# Mutating a nanobody against ClpS

The target is the ATP-dependent Clp protease adapter protein ClpS: MGVMSIALPDVDREVQQRESPEHPAVWQTVVWNDPVNLMSYVVHVFRSYFGFSTDRATALMMDVHERGHAVVAEGPREQMELHAQAMHDYGLWATVRRIPR

The starting nanobody, numbered sequentially and not by an antibody scheme, is: EVQLVESGGGLVQAGGSLRLFCAASGFTVSGANIAWLRQAPGKRREWVALITMNGHTEYADSVKDRFTISRDNAKNTVSLQMNSLKPEDTAIYFCARNASVGTLLWGQGTQVTVSS

Backbone model:
Amino acid sequence: MGVMSIALPDVDREVQQRESPEHPAVWQTVVWNDPVNLMSYVVHVFRSYFGFSTDRATALMMDVHERGHAVVAEGPREQMELHAQAMHDYGLWATVRRIPR
Amino acid sequence: EVQLVESGGGLVQAGGSLRLFCAASGFTVSGANIAWLRQAPGKRREWVALITMNGHTEYADSVKDRFTISRDNAKNTVSLQMNSLKPEDTAIYFCARNASVGTLLWGQGTQVTVSS
């Protein structure tokens, strides 16, 4: 029994790693419907940028068209903002939102 | 020709307010998606607020409850009311719209500087 190290259980190291200064919240990239882009163009962008299958890209595009928006990605904030910027570069509107846990 | 012109930027102390305007010519703002984005030195351009063609509004988390986007169809403008400004809001602010398939149109931008 290692008394002298006064080392607490490995929990302290785990806690330090879990307490990264980055927020642990889940972020989403949301693409919004617009009156200019063609449905086929939206599918093209989803396939080209995200690498989605045609079926997945079409389903997401139908969500954009019918529901007004679709969640196209989830993950760390920095990556979700990069996705949103890429969507803007393709001429689509995208936003980033936080999903609290 | 289709154009967007931003105005209303300036220097303001932290805690203050500014109102930005995006004046559209060559098209009507009604029925269009219009967004405000901003770019701080050394950072990527980030979206700030969106007003959709149906009037739905969305805000970046960092500005939620402090900024309000609105559309004035009679004046053919979109505005961004910015309250409780922080030094972190310092940036060039742009308004943008859909131009054609795969293309957005951007204004020249207006500088907002928030001093502590």
């Amino acid at each position: 029994m290692g008394v002298m190290s006064i080392a607490l259980p490995d929990v302290d190291r785990e806690v330090q790693q879990r307490e990264s200064p980055e927020h642990p919240a889940v972020w989403q990239t949301v693409v919004w419907n617009d009156p200019v882009n063609l449905m086929s163009y939206v599918v093209h962008v989803f396939r080209s940028y995200f690498g989605f299958s045609t079926d997945r890209a079409t389903a997401l595009m139908m969500d954009v068209h019918e529901r007004g928006h679709a969640v196209v990605a989830e993950g760390p904030r920095e990556q979700m903002e990069l996705h949103a910027q890429a969507m803007h570069d393709y001429g689509l509107w995208a936003t980033v939102r936080r999903i609290p846990r | 020709e289709v154009q967007l012109v931003e105005s209303g930027g300036g220097l303001v102390q932290a805690g203050g307010s500014l109102r930005l305007f995006c004046a559209a010519s060559g098209f009507t703002v009604s029925g269009a998606n219009i967004a405000w984005l901003r770019q701080a030195p050394g950072k990527r351009r980030e979206w700030v607020a969106l007003i959709t063609m149906n009037g739905h509004t969305e805000y970046a988390d960092s500005v939620k409850d402090r900024f309000t986007i609105s559309r004035d169809n009679a004046k053919n403008t979109v505005s961004l009311q910015m309250n409780s400004l922080k030094p972190e809001d310092t940036a060039i602010y742009f308004c943008a719209r859909n131009a054609s398939v795969g293309t957005l149109l951007w204004g020249q931008g207006t500088q907002v500087t928030v001093s502590s």

All structures and effects described here come from computation, not from experiment.

## A96->I and L104->T

Problem: What do A96->I and L104->T in the binder's CDR3 do to the starting design, the initial reference?

Solution: The predicted effect is strongly negative, and no reliable binding pose emerges. In the reference both residues lie against target W93, and L104 also reaches target H88 and G91. Isoleucine may crowd the tryptophan, while the shorter, polar threonine may cover it poorly.

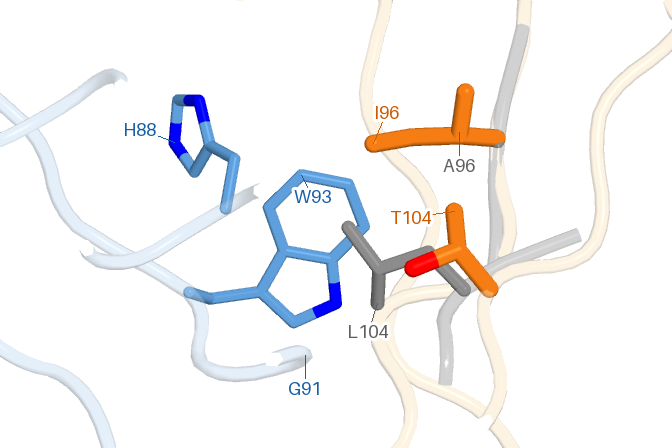
A96->I and L104->T overlaid on the reference pose near target H88, G91 and W93, with old side chains gray, new ones orange and target residues blue. In every panel, a dashed line is a polar contact in that particular model; some don't hold up in repeat predictions, and the text doesn't count them.

## N33->E and G102->A

Problem: How does the binder respond to N33->E in CDR1 with G102->A in CDR3?

Solution: The pair is predicted to be very damaging, leaving the pose uncertain. Binder N33 normally hydrogen-bonds to the backbone of target N33 and touches target W93, while the G102 backbone bonds to target N37. Glutamate cannot donate a hydrogen bond as asparagine does, and even a methyl group might disturb the loop at 102.

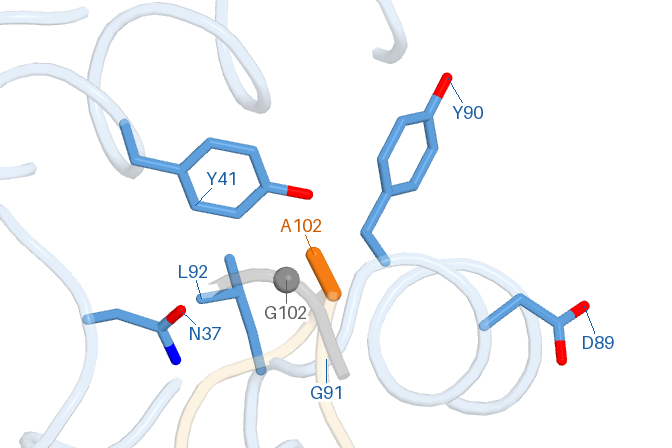
G102->A overlaid on the reference pose near target N37, Y41 and G91.

## M53->I and H56->I

Problem: What happens when CDR2 receives M53->I and H56->I?

Solution: Predicted affinity is lower. Binder position 53 still contacts target P35, and position 56 still contacts target W32, so the contacts do not explain the decline. Branched isoleucine may fit these rings less well than flexible methionine or flat histidine.

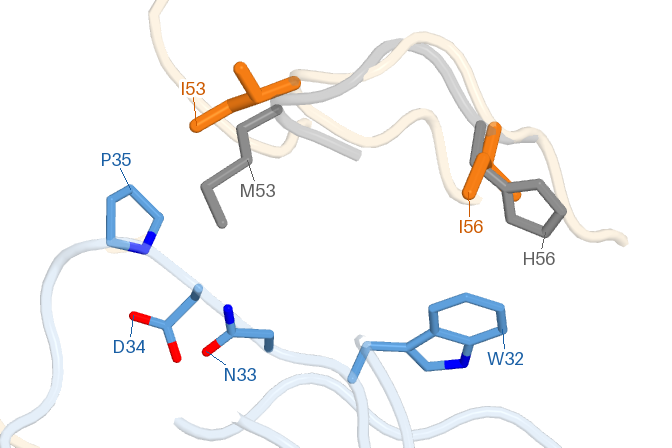
M53->I and H56->I beside target W32 and P35.

## G31->M and S100->M

Problem: What follows from G31->M in CDR1 and S100->M in CDR3?

Solution: The modelled interface deteriorates sharply. Before and after, binder position 31 only grazes target P35, and position 100 only grazes target V36 and N37. The long methionines gain no substantial contact, but why they cost so much is unclear.

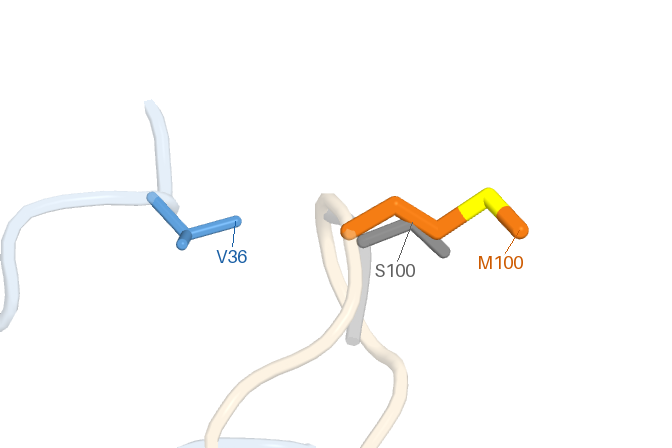
S100->M beside target V36.

## G102->E and L104->R

Problem: How does CDR3 fare with two charges, G102->E and L104->R?

Solution: They are predicted to be highly harmful, and the binder cannot be placed reliably. Glutamate may strain the loop that bonds to target N37. Arginine puts a charge where leucine covers target H88, G91 and W93, a patch that probably prefers a nonpolar partner.

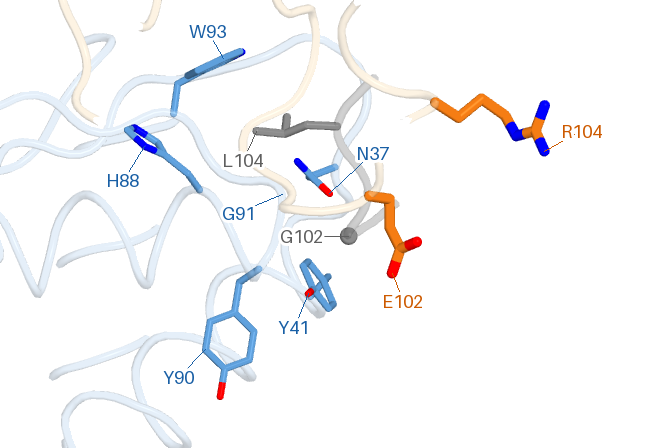
G102->E and L104->R overlaid on the reference pose near target N37, H88 and W93.

## L50->P and N98->Q

Problem: What is the effect of L50->P in CDR2 with N98->Q in CDR3?

Solution: Predicted affinity is much lower, with no dependable pose. Binder L50 touches target W32 and W93, and proline could distort its strand. Binder N98 hydrogen-bonds to target W93 and the G91 backbone, so glutamine's extra carbon may carry the amide out of position.

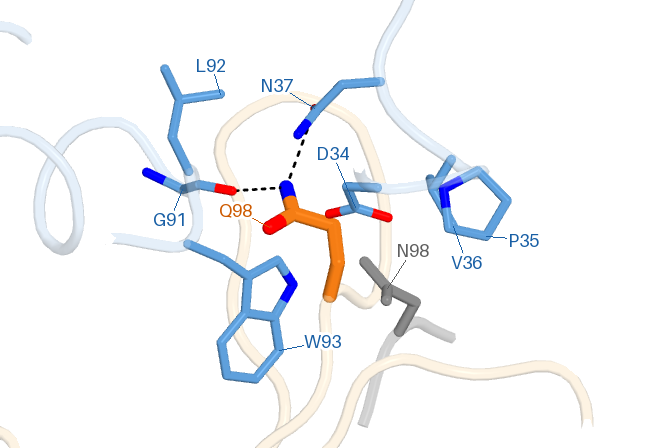
N98->Q among target D34, V36, G91 and W93.

## G31->D and G102->N

Problem: What if two binder glycines change, through G31->D and G102->N?

Solution: The modelled interface deteriorates severely, and the pose becomes doubtful. G31 merely brushes target P35, whereas G102 bonds to target N37 through its backbone. Glycine permits backbone angles that other residues resist, which could matter in either loop.

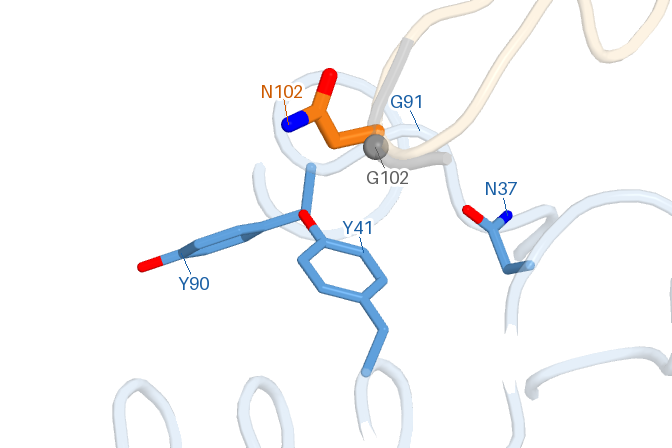
G102->N near target N37, Y41, Y90 and G91.

## N33->P and M53->P

Problem: What do the prolines of N33->P and M53->P do in CDR1 and CDR2?

Solution: Their predicted effect is heavily negative, and no convincing complex forms. Proline lacks the amide side chain of binder N33, which bonds to the target backbone, and the reach of M53, which meets target P35. It also restricts each loop's shape.

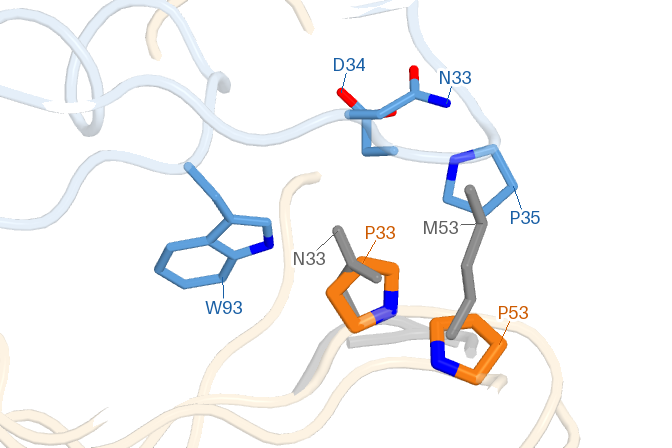
N33->P and M53->P overlaid on the reference pose near target N33, P35 and W93.

## A35->F and L104->V

Problem: How does A35->F in CDR1 combine with L104->V in CDR3?

Solution: The combination is predicted to be severely damaging, with the pose unresolved. Both original residues touch target W93. Phenylalanine may be too large for alanine's space, and valine too short to also span target H88 and G91.

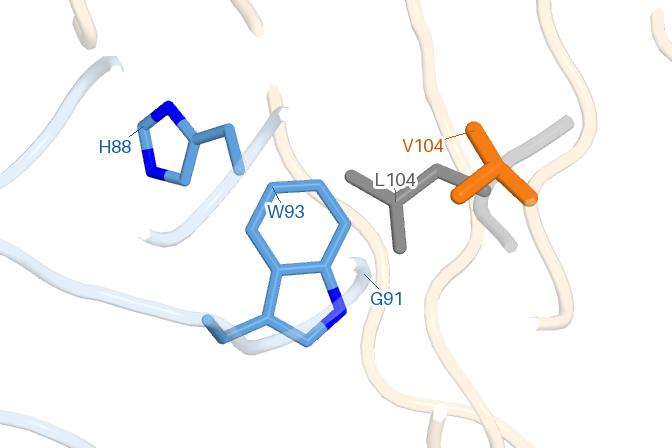
L104->V overlaid on the reference pose near target H88, G91 and W93.

## G102->M and T103->V

Problem: What comes of the adjacent CDR3 mutations G102->M and T103->V?

Solution: Predicted affinity is far lower, and the binder's placement is unreliable. T103 has only slight contact with target Y90 and G91, while G102 bonds to target N37. Four different replacements of G102 now accompany large losses, suggesting a need for glycine, although each comes with another mutation.

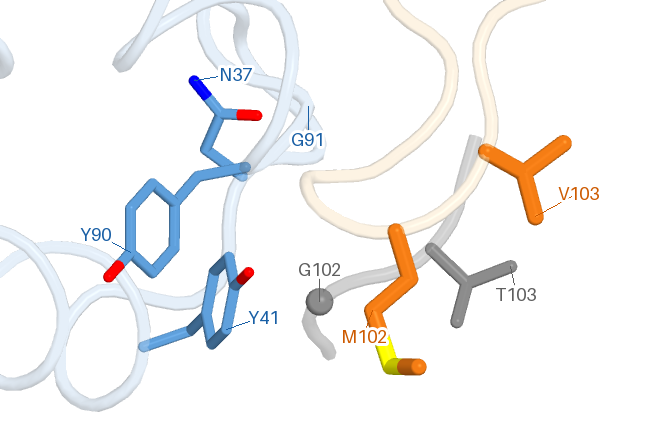
G102->M and T103->V near target N37, Y90 and G91.

## A32->S and I34->F

Problem: What do A32->S and I34->F in CDR1 change?

Solution: The pair is predicted to be advantageous, and this design becomes the reference. Neither original residue contacts the target consistently, and S32 and F34 only skim target P35 and W93, respectively.

The larger changes lie elsewhere. Binder N98 gains a hydrogen bond to target D34 and packing against W93, while losing its bond to the target G91 backbone. Binder L37 and A96 cease to pack against W93. The mutations may therefore act indirectly, resettling the binder around this tryptophan, but their contributions cannot be separated.

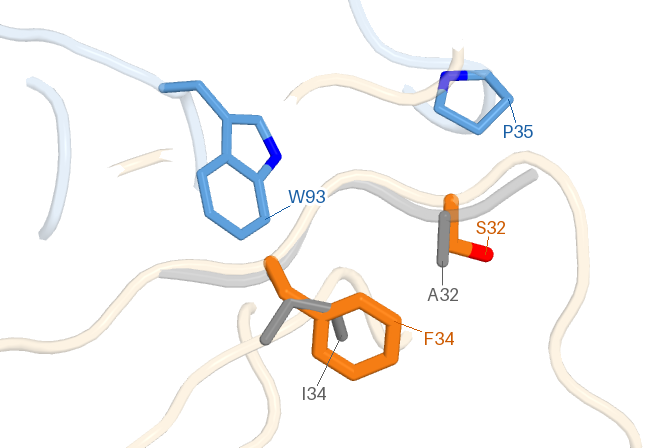
A32->S and I34->F near target P35 and W93.

## N33->K and N98->Q

Problem: How does the reference, now carrying S32 and F34, respond to N33->K and N98->Q?

Solution: The mutations are predicted to be very harmful, leaving no trustworthy pose. Both binder asparagines touch target D34 and W93, and N98 hydrogen-bonds to each. Lysine could in principle pair with D34, but both replacements may be too long for this close polar network.

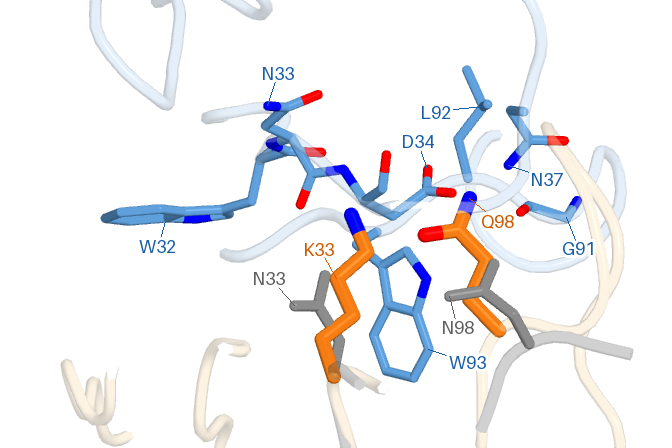
N33->K and N98->Q overlaid on the reference pose near target N33, D34 and W93.

## L50->R and H56->I

Problem: What results from L50->R and H56->I in CDR2?

Solution: The predicted effect is strongly negative, and the pose is uncertain. Binder L50 nestles against target W32, W93 and T95, where burying arginine's charge would probably be costly. H56->I also removes a ring that rests against target W32.

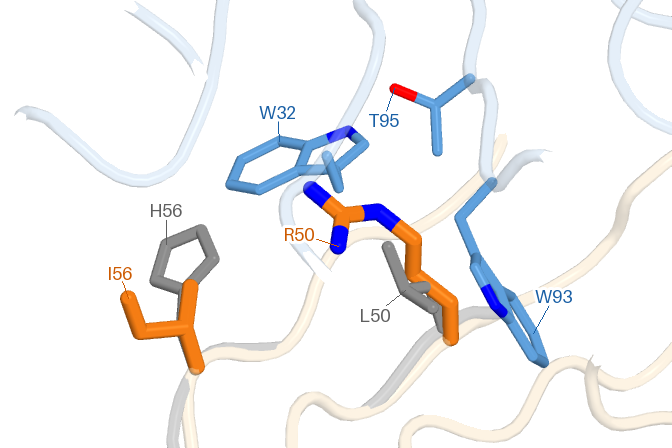
L50->R and H56->I overlaid on the reference pose near target W32, W93 and T95.

## E58->G and S100->T

Problem: How do E58->G in CDR2 and S100->T in CDR3 affect the design?

Solution: The modelled interface deteriorates greatly, with no reliable arrangement of the chains. Glycine removes a side chain that lies against target W32 and may loosen the binder's strand. S100 has only marginal contact with target V36 and N37, yet threonine's extra methyl cannot be assumed harmless.

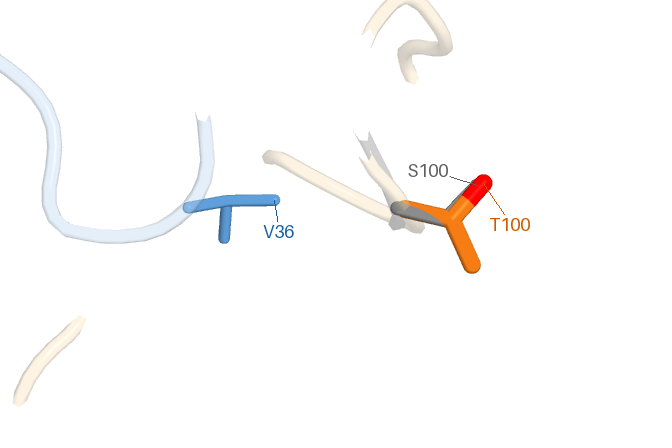
S100->T beside target V36.

## L50->S and A96->P

Problem: What happens with L50->S in CDR2 and A96->P in CDR3?

Solution: Predicted affinity is much lower, and no clear pose is found. Small, polar serine probably cannot replace leucine's cover over target W32, W93 and T95. Binder A96 now hardly meets W93, so any harm from proline may come through the backbone at the base of CDR3.

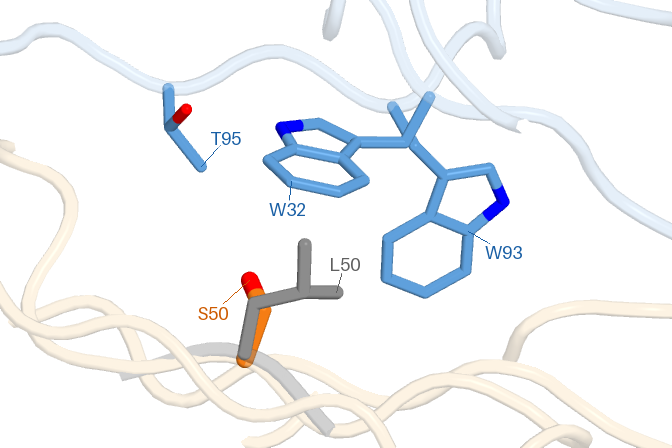
L50->S overlaid on the reference pose near target W32, W93 and T95.

## N33->S and L50->S

Problem: How does the binder fare with two serines, N33->S and L50->S?

Solution: They are predicted to be highly damaging, and the docking is doubtful. Serine can hydrogen-bond, but at binder position 33 it may fall short of the target N33 backbone. Shortening both side chains also withdraws two neighbors of target W93.

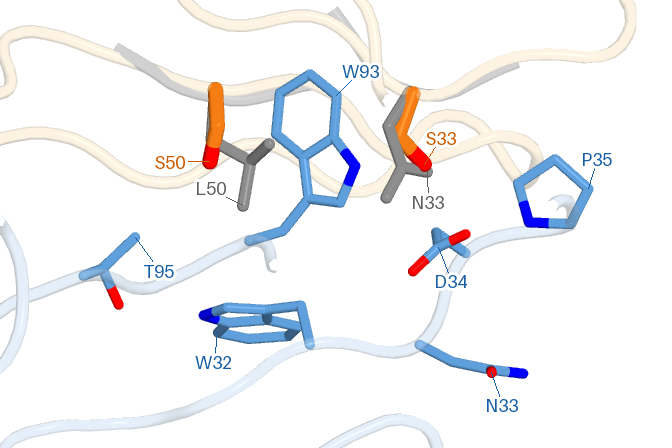
N33->S and L50->S overlaid on the reference pose near target W32, N33 and W93.

## N33->F and G102->T

Problem: What is the result of N33->F in CDR1 with G102->T in CDR3?

Solution: The predicted effect is severely negative, without a credible pose. Phenylalanine might suit target W93, but its ring cannot reproduce asparagine's hydrogen bond to the target backbone. Branched threonine may also disturb the loop that meets target N37.

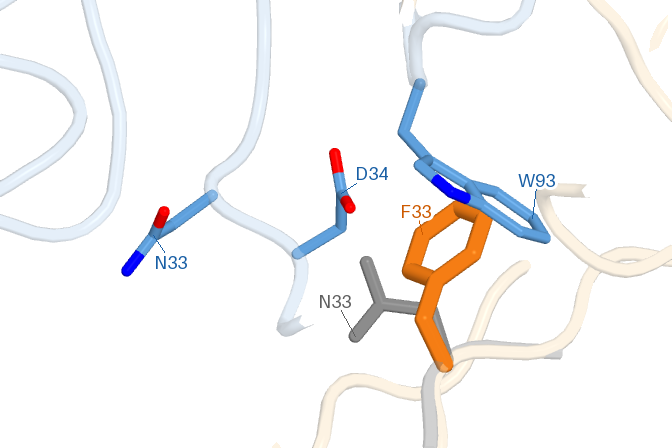
N33->F overlaid on the reference pose near target N33, D34 and W93.

## T52->I and M53->Y

Problem: What do the neighboring CDR2 mutations T52->I and M53->Y bring?

Solution: The modelled interface improves, and both are carried into the new reference. Binder T52 only brushes target W32, whereas the larger, nonpolar I52 sits firmly against it. Y53 keeps methionine's contact with target P35, extends across target N33 and D34, and hydrogen-bonds to that N33. A ring with a polar tip seems well suited to this partly polar loop, though either mutation could supply the gain.

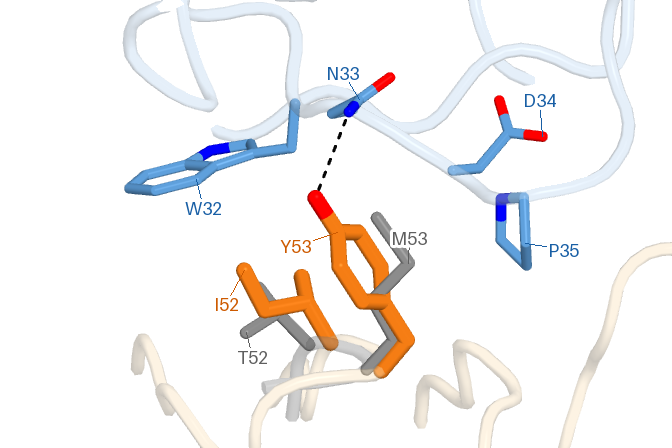
T52->I and M53->Y against target W32, N33, D34 and P35.

## N33->P and Y53->S

Problem: How do N33->P in CDR1 and Y53->S in CDR2 compare with this reference?

Solution: They are predicted to be harmful, so the reference stays. Binder P33 touches target D34, P35 and W93 but loses the bond to the target N33 backbone. S53 gives up tyrosine's hydrogen bond and scarcely reaches target P35.

Elsewhere, binder W47 gains a hydrogen bond to target E81 and contact with H88, and binder E58 meets target T95. These gains apparently fail to offset the losses, which include the salt bridge from binder R44 to target E78 and the bond from binder N98 to target D34.

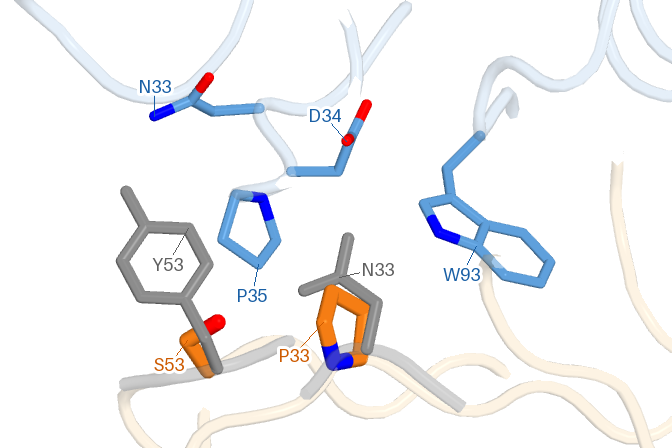
N33->P and Y53->S near target N33, D34, P35 and W93.

## What the predictions favor against ClpS

The best design carries A32->S, I34->F, T52->I and M53->Y, and has a confidently modelled interface predicted to improve on the start: EVQLVESGGGLVQAGGSLRLFCAASGFTVSGSNFAWLRQAPGKRREWVALIIYNGHTEYADSVKDRFTISRDNAKNTVSLQMNSLKPEDTAIYFCARNASVGTLLWGQGTQVTVSS

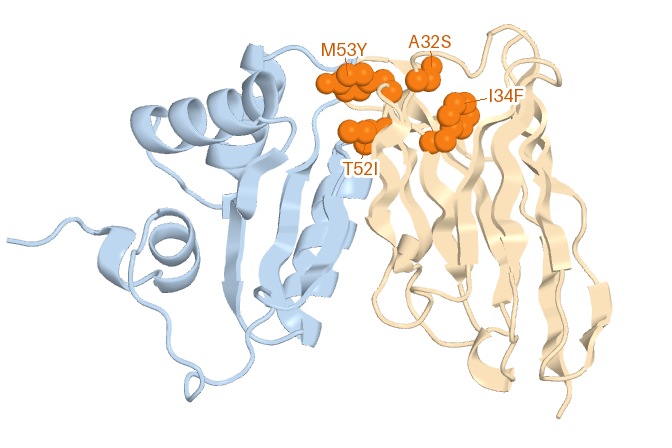
The final complex, with the target pale blue, the binder pale orange and side chains that differ from the start as orange spheres.

The predictions favor close cover of the target's two tryptophans. Binder L50 touches both, A35 and L104 meet W93, and I52, H56 and E58 meet W32. This suggests medium nonpolar side chains at binder positions 50, 52 and 104, and a small one at 35. The retained S32 and F34 seem to help indirectly.

The target's N33 to N37 loop appears to want well-placed hydrogen bonds, supplied by binder asparagines at 33 and 98, tyrosine at 53 and the backbone of G102. Binder R44, pairing with target E78, W47 against target T95, and V101 against target L38 and Y41 complete the interface, although none is mutated here.

The predictions disfavor charged or shortened replacements for binder L50 and L104, prolines at the interface, replacement of either asparagine, and added side chain bulk at 31, 100 or 102. Because all mutations come in pairs, these preferences at single positions remain inferences.